Mutating a nanobody against a Hamiltosporidium HTH cro/C1-type protein

The target, an HTH cro/C1-type domain-containing protein from Hamiltosporidium, possibly one domain of it: MPSDFDTKKVVLTKKIPSKPKEIKEEGETEKDFVGKEIGRIIAVKREEKKMTQKQLATRISKPSSLVSEWEHGIAVYDDKIADKFEKVLGIKIKRSNNRK

The starting nanobody, numbered sequentially rather than by an antibody scheme: QVQLVESGGGSVQAGGSLRLSCAASGTTSSIDTLGWFRQAPGKEREGVAALSTLLDTTYYADSVKGRFTVSLDNAKNTVYLQMNSLKPEDTALYYCAATGYALVDPLAPEDYKYWGQGTQVTVSA

The predicted pose of the binder on its target:
């Protein structure tokens, strides 16, 4: 099901890396974007811990642009990256289809 | 370590009201999210209402929106659930729960670490 951050079809699902959306992904299946809610949780918790985005990026071994994209909700969601934020920040943002 | 104690349960006729209380003690400064959950016989535990102190936000299950209100008294470390317009379907054992995590889904029970013993709410037709 599509949303503002996802498309309906995936013809060769392309993970969007740290970059903004690529035009060539038109007609692809839904993309699962981070979204504003997850982004806000990351940003508020990072600020509570008095960390800059660069410091957080270093802690999770990622570019600071990736942290910015996650906090603005425009990154493509990835469970492995979400796990890194969870461990460093003490938050629960990973999705579970049945909440196992 | 945090302890949670619920009170305020009881029996009421449909259309009535009850207010549940959950007194928190221990290292309560480490808590970000407090939630109310319920479990009816033969059903899974489900989220009813929750409150995040860090995010300053409340959450409600669709089935209780407009009827139930969650609130926090910081001075007493007590969270309340005001339940109005009660229906027989609201009959359940009600639990208070807490966690130090900021949660993307505060109505999901699996991320809560601390749980009370529960208080029974019974709504007669």
């Amino acid at each position: 099901m599509p949303s503002d951050f996802d498309t309906k079809k995936v013809v060769l699902t392309k993970k969007i890396p740290s970059k903004p959306k690529e035009i060539k992904e038109e007609g692809e299946t839904e993309k699962d974007f981070v979204g504003k809610e997850i982004g806000r949780i990351i940003a508020v918790k990072r600020e509570e811990k008095k960390m800059t985005q660069k410091q957080l990026a270093t802690r999770i071994s990622k570019p600071s642009s990736l942290v910015s994209e996650w906090e603005h909700g425009i990154a493509v969601y990835d469970d492995k990256i979400a796990d890194k934020f969870e461990k460093v920040l003490g938050i629960k943002i990973k999705r579970s289809n049945n909440r196992k | 370590q945090v302890q949670l104690v619920e009170s305020g349960g009881g029996s009421v006729q449909a259309g009535g009201s009850l207010r549940l209380s959950c007194a928190a003690s221990g290292t309560t400064s480490s808590i970000d999210t407090l939630g109310w959950f319920r479990q009816a016989p033969g059903k899974e535990r489900e989220g009813v209402a929750a409150l995040s102190t860090l995010l300053d936000t409340t959450y409600y299950a669709d089935s209780v929106k407009g009827r139930f209100t969650v609130s926090l008294d910081n001075a007493k470390n007590t969270v309340y659930l005001q339940m109005n317009s009660l229906k027989p379907e609201d009959t359940a054992l009600y639990y208070c729960a807490a966690t130090g995590y900021a949660l993307v889904d505060p109505l999901a029970p699996e991320d809560y670490k601390y749980w009370g013993q529960g208080t029974q709410v019974t709504v007669s037709a």

The site comprised a helical face of the target, from Glu37 to Glu48, and a loop from Gly90 to Ile93. The nanobody's CDR2 lay against the helix, while CDR3 reached both parts and formed backbone hydrogen bonds with the target's Lys92. Every structure and effect described here came from a prediction model, not from measurement. Each step mutated the best nanobody so far, called the parent sequence.

The first step put phenylalanine in place of Leu54 (CDR2) and serines in place of Ala102 and Asp105 (CDR3), and the variant was predicted to bind more weakly. Leu54 had rested on the target's Val44 and Glu48, and Ala102 had bonded to the target's Lys92 backbone. No reliable pose emerged to show what went amiss.

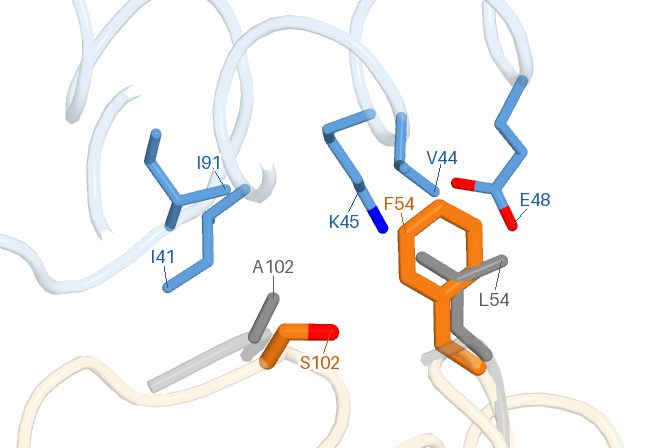
Phe54 and Ser102 overlaid on the parent pose near target Val44, Glu48 and Ile91, with old side chains gray, new ones orange and target residues blue. Throughout, dashed lines are the polar contacts of just the one model drawn; only those that persist from model to model count as bonds in the text.

Methionine in place of Leu55 left predicted binding about the same. Despite a shifted pose, it kept the backbone hydrogen bond to the target's Arg40 and the packing against Arg40, Ile41 and Val44. Either flexible hydrophobic side chain apparently suited this patch. Leucine stayed.

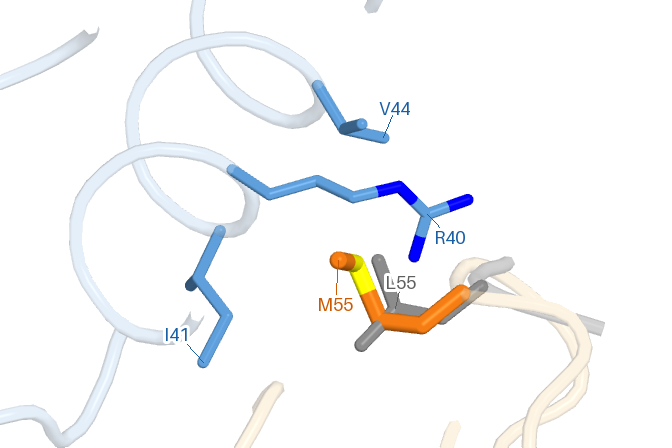
Methionine in place of Leu55, by target Arg40, Ile41 and Val44.

With leucine in place of Val104 and tyrosine in place of Asp105, the nanobody was predicted to bind much more tightly. Leu104 kept valine's contacts with the target's Ile38, Ile41 and Ile93 and its backbone bond to Lys92, and also reached Glu37. Tyr105 met the target's Arg99, where aspartate had lacked a steady partner. Either added contact could have helped, and both mutations entered the parent sequence.

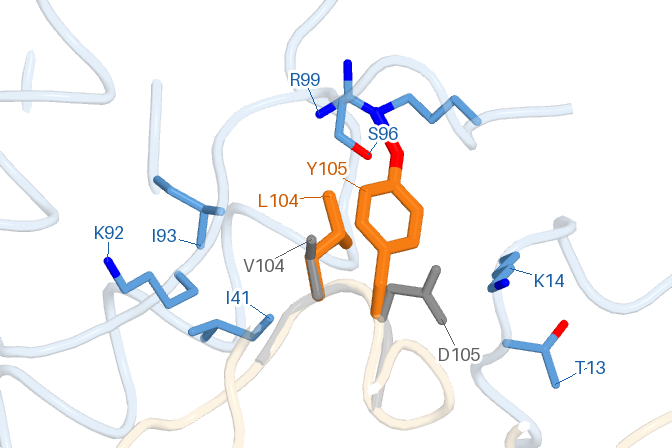
Leu104 and Tyr105 near target Ile41, Ile93 and Arg99, with the old binder overlaid on the new pose.

Asparagine in place of Leu54 made binding far less likely, by the model. Leucine had covered the target's Val44, Lys45 and Glu48, whereas the variant had no dependable pose. This lone mutation suggested that the spot needed leucine's particular hydrophobic shape.

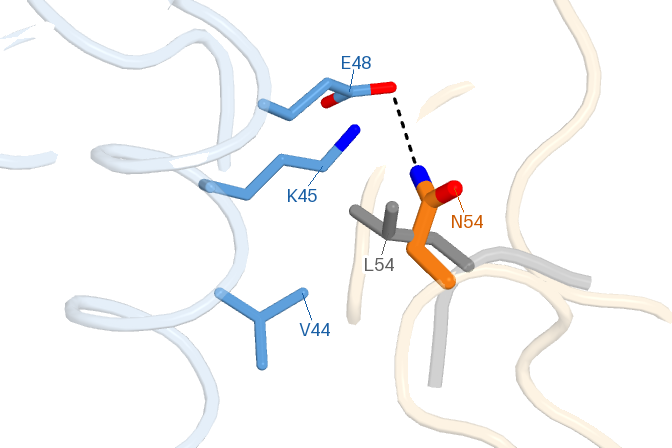
Asparagine in place of Leu54, by target Val44, Lys45 and Glu48.

Next came arginine in place of Gly100, leucine in place of Tyr101 and valine in place of Tyr105, with much weaker predicted binding. Arg100, like glycine, only grazed the target. Leu101 retained the target's Gly90 but lost Ile91 and Lys92, and Val105 lost Arg99. The pose also moved, taking the nanobody's Asp111 off the target's Lys92, so no one mutation could be blamed.

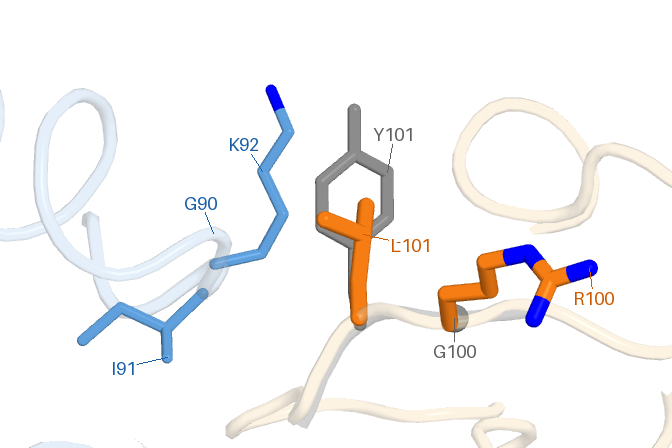
Leu101 and Arg100 beside target Gly90, Ile91 and Lys92.

Glutamate in place of Asp32 and asparagine in place of Thr33, both in CDR1, together with valine in place of Leu104, were predicted to weaken binding greatly. Glu32 preserved a salt bridge to the target's Lys45, Val104 kept leucine's partners, and position 33 still had none. The pose shifted and loosened some packing elsewhere, but the mutated residues' contacts did not explain the drop.

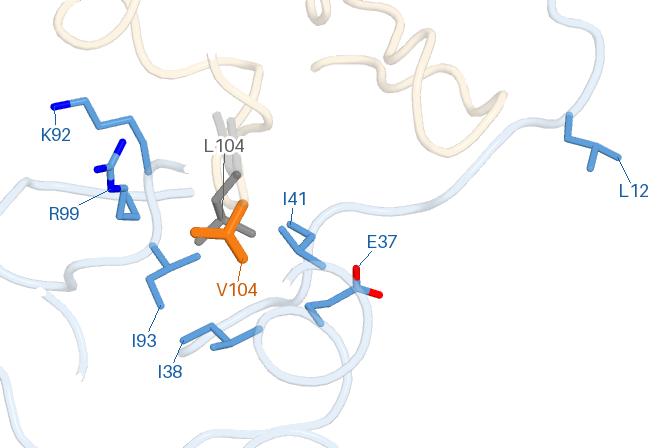
Valine in place of Leu104, among target Glu37, Ile38, Ile41 and Ile93.

A variant with histidine in place of Leu54 and glutamate in place of Pro106 was far less likely to bind, by the model, which could not place it reliably. Histidine may have replaced leucine poorly against the target's Val44. Pro106 had no steady contact, but proline can help hold a loop's shape.

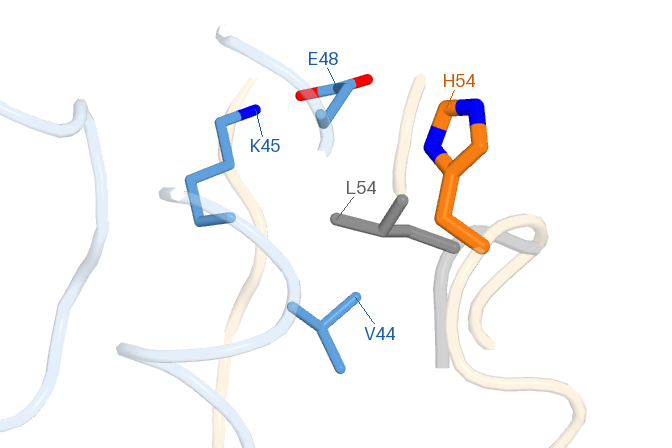
His54 overlaid on the parent pose, near target Val44, Lys45 and Glu48.

Isoleucine in place of Leu54, leucine in place of Tyr59 in CDR2 and valine in place of Tyr105 also gave much weaker predicted binding. The pose was uncertain. Isoleucine is as hydrophobic as leucine but branches nearer the backbone, so shape may have mattered, though the loss of either tyrosine could have contributed.

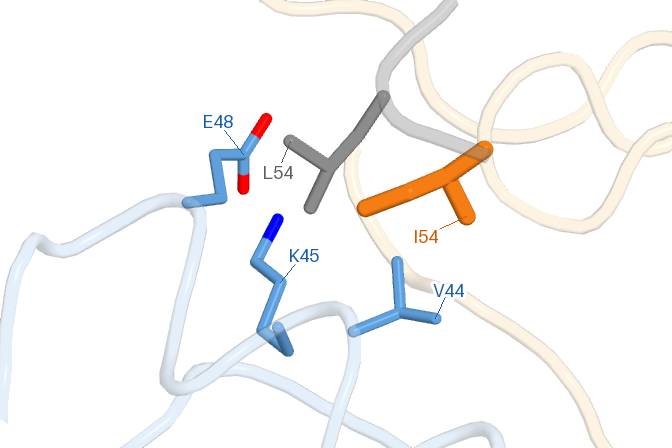
Isoleucine in place of Leu54, by target Val44, Lys45 and Glu48.

Leucine in place of Ala102 was predicted to bind more tightly. Alanine had offered only its backbone bond to the target's Lys92. Leucine kept this and extended to the target's Ile41 and Lys45, probably filling hydrophobic space, since lysine's long stem is itself nonpolar. The nanobody's Leu104 and Leu54 gave up those respective contacts, while its Thr57 gained a hydrogen bond to the target's Arg40. This became the parent sequence.

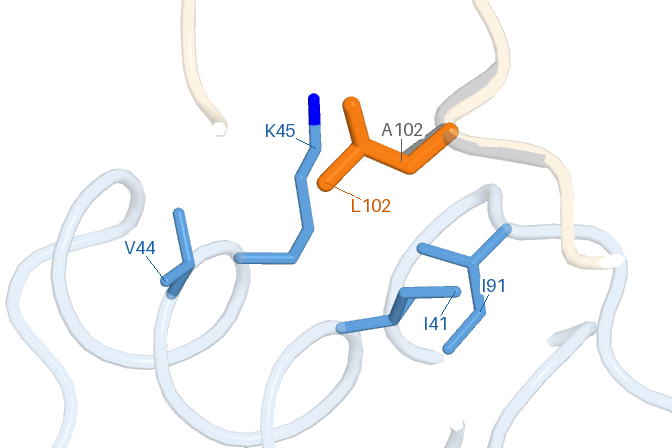
Leucine in place of Ala102, near target Ile41, Val44, Lys45 and Ile91.

Aspartate in place of Thr57 in CDR2, with leucine in place of Tyr101, made binding less likely, by the model. Asp57 turned the hydrogen bond with the target's Arg40 into a salt bridge, but the pose shifted and the nanobody's Leu101 and Leu55 lost the target's Ile91 and Ile41, respectively. A new charge pair did not guarantee a better interface.

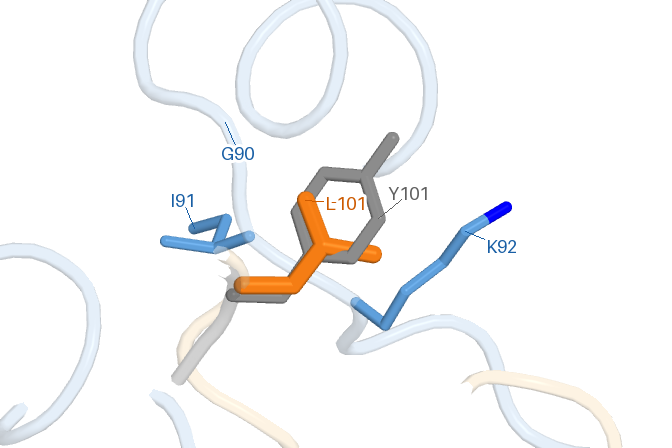
Leu101 by target Gly90, Ile91 and Lys92, with the old binder overlaid on the new pose.

The following step, with valine in place of Leu102, glycine in place of Asp111 and glutamate in place of Lys113, was predicted to bind far more weakly. In a shifted pose, the shorter Val102 kept the target's Ile41 and bonded to the backbone of Lys92 and Lys94, but no longer reached Lys45. Gly111 lost aspartate's contact with the target's Lys92, and position 113 had no steady partner either way. Lost side-chain packing was a plausible cause.

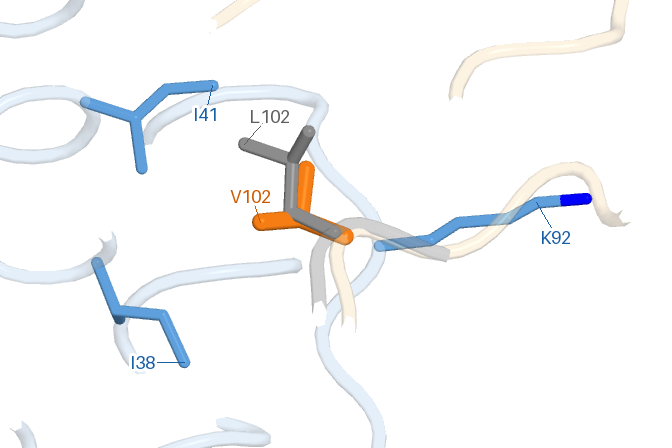
Val102 near target Ile38, Ile41 and Lys92, with the old binder overlaid on the new pose.

Arginines in place of Leu54 and Tyr101 left the nanobody far less likely to bind, by the model, and without a trustworthy pose. The old residues had lain near the target's Lys45 and Lys92, so added positive charge may have been repelled.

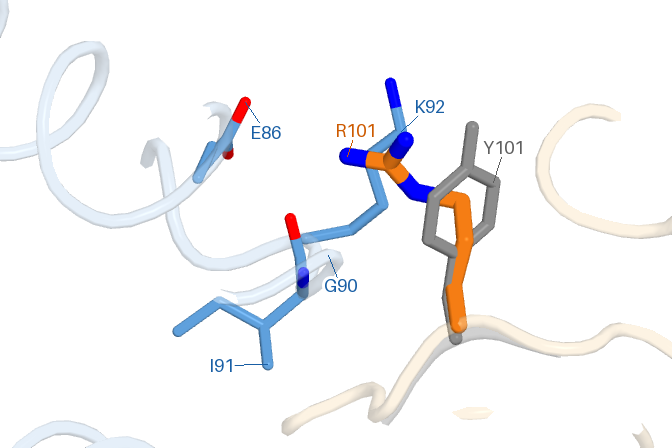
Arg101 overlaid on the parent pose, near target Glu86, Gly90, Ile91 and Lys92.

Isoleucine in place of Leu55 and tryptophan in place of Leu103 weakened predicted binding sharply. The leucines had rested on the target's helix and Lys92, respectively, and the variant found no convincing pose. Earlier branching at 55 or extra bulk at 103 might have spoiled the fit.

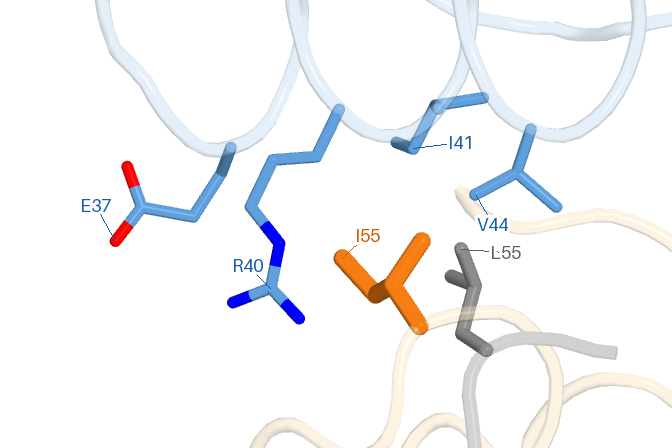
Isoleucine in place of Leu55, by target Arg40, Ile41 and Val44.

With aspartate in place of Leu102 and serine in place of Asp111, binding was far less likely, by the model. The pose was unresolved, but a carboxylate where leucine had covered the target's Ile41 would probably be costly to bury. Serine also removed a negative charge beside the target's Lys92.

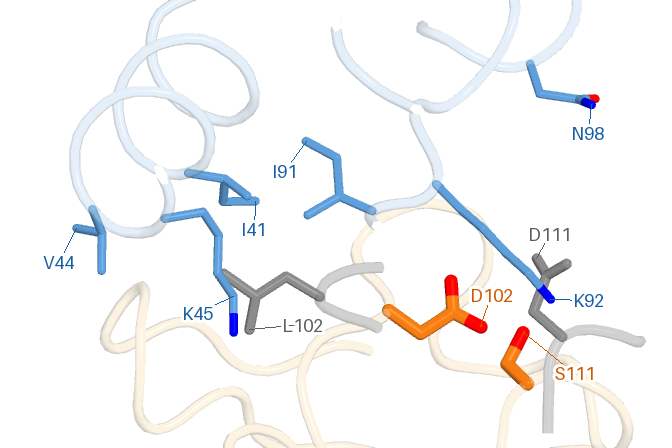
Asp102 and Ser111 near target Ile41, Lys45 and Lys92.

Valine in place of Leu102 and arginine in place of Leu103 were predicted to bind much more weakly, with no credible pose. Valine shortened the side chain facing the target's Ile41 and Lys45, and arginine brought like charge toward the target's Lys92. Either could have been responsible.

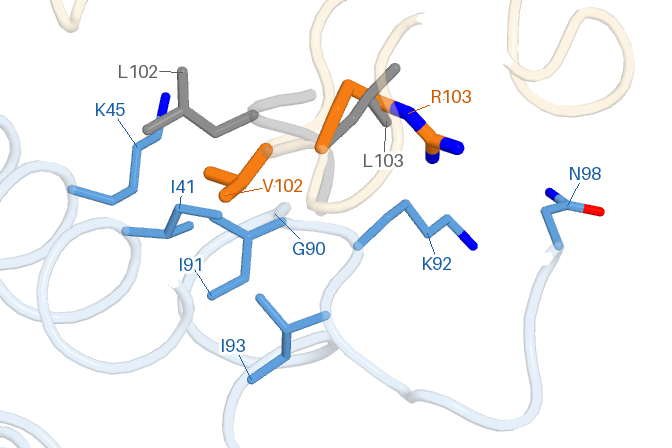
Val102 and Arg103 overlaid on the parent pose, near target Ile41, Lys45 and Lys92.

Asparagine in place of Thr33, leucine in place of Tyr101 and aspartate in place of Tyr105 gave a nanobody predicted to bind more tightly. Asn33 had no steady contact, Leu101 kept only the target's Gly90, and Asp105 gave up tyrosine's packing, by then on the target's Arg95, Asn97, Asn98 and Arg99. The shifted pose cost other contacts too, but the nanobody's Leu102 gained a backbone bond to the target's Gly90 and its Leu104 regained the target's Ile41. Better seating of CDR3 may have outweighed the losses. Asn33 and Leu101 had both appeared in poorer variants, so context evidently mattered. All three mutations were carried forward.

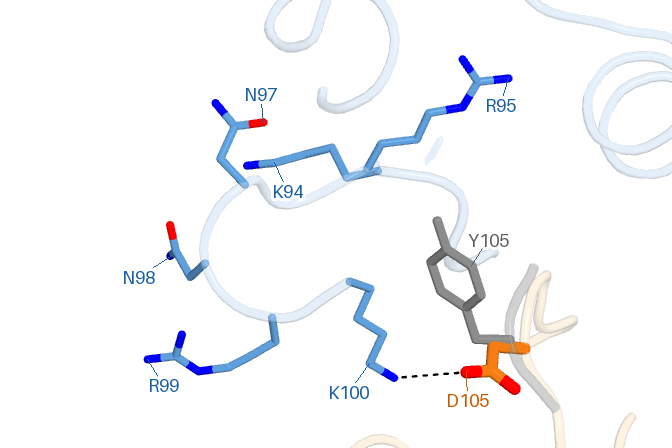
Aspartate in place of Tyr105, near target Arg95, Asn97, Asn98 and Arg99.

Glutamate in place of Leu54 and lysine in place of Leu104 made binding far less likely, by the model, and left no secure pose. The first put negative charge near the target's Glu48 and the second put positive charge among the target's isoleucines, both probably unwelcome.

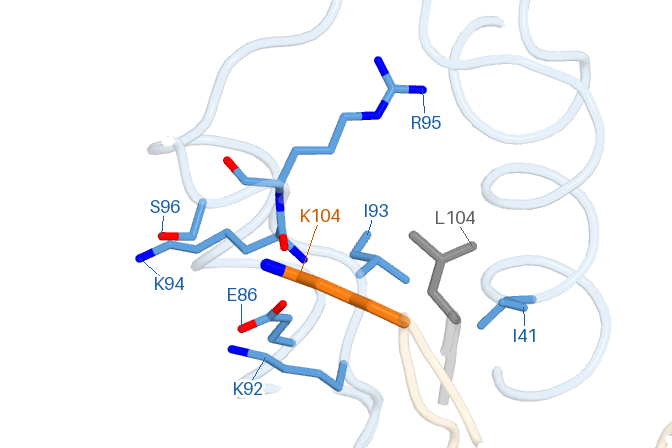
Lys104 overlaid on the parent pose, near target Ile41, Lys92 and Ile93.

The best design carried Asn33, Leu101, Leu102 and Leu104, with Asp105 restored. It had a confidently modelled interface and was predicted to bind much more tightly than the start: QVQLVESGGGSVQAGGSLRLSCAASGTTSSIDNLGWFRQAPGKEREGVAALSTLLDTTYYADSVKGRFTVSLDNAKNTVYLQMNSLKPEDTALYYCAATGLLLLDPLAPEDYKYWGQGTQVTVSA

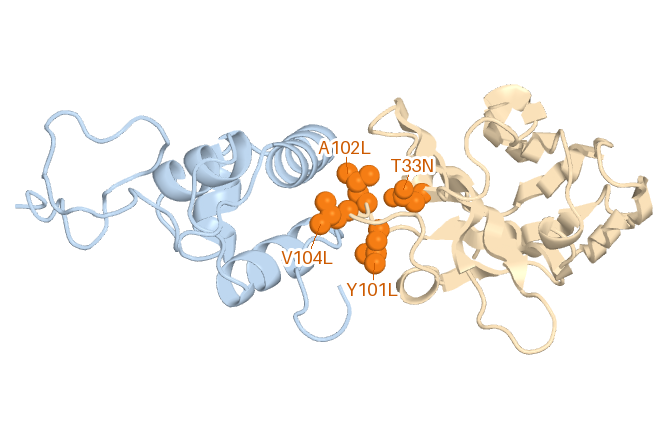
The final complex, with the target pale blue, the nanobody pale orange and side chains differing from the start as orange spheres.

For this target, the predictions favored hydrophobic side chains laid along the helix while CDR3 paired with the backbone of the target's Gly90 and Lys92. On the nanobody, they favored leucine at 102 against the target's Ile41 and Ile91, and at 104 among Ile38, Ile41 and Ile93. Leucine was also preferred at 54, over the target's Val44, where every replacement fared worse, although only asparagine was tested alone. Position 55 accepted leucine or methionine. The best design kept Leu103 and Asp111 against the target's Lys92 and Asp32 paired with its Lys45, while tyrosines at 101 and 105 were dispensable in the right combination. The predictions argued against polar or charged residues at 54, charge at 102 to 104, and shortening the leucines at 102 and 104, though most of that evidence came from combined mutations.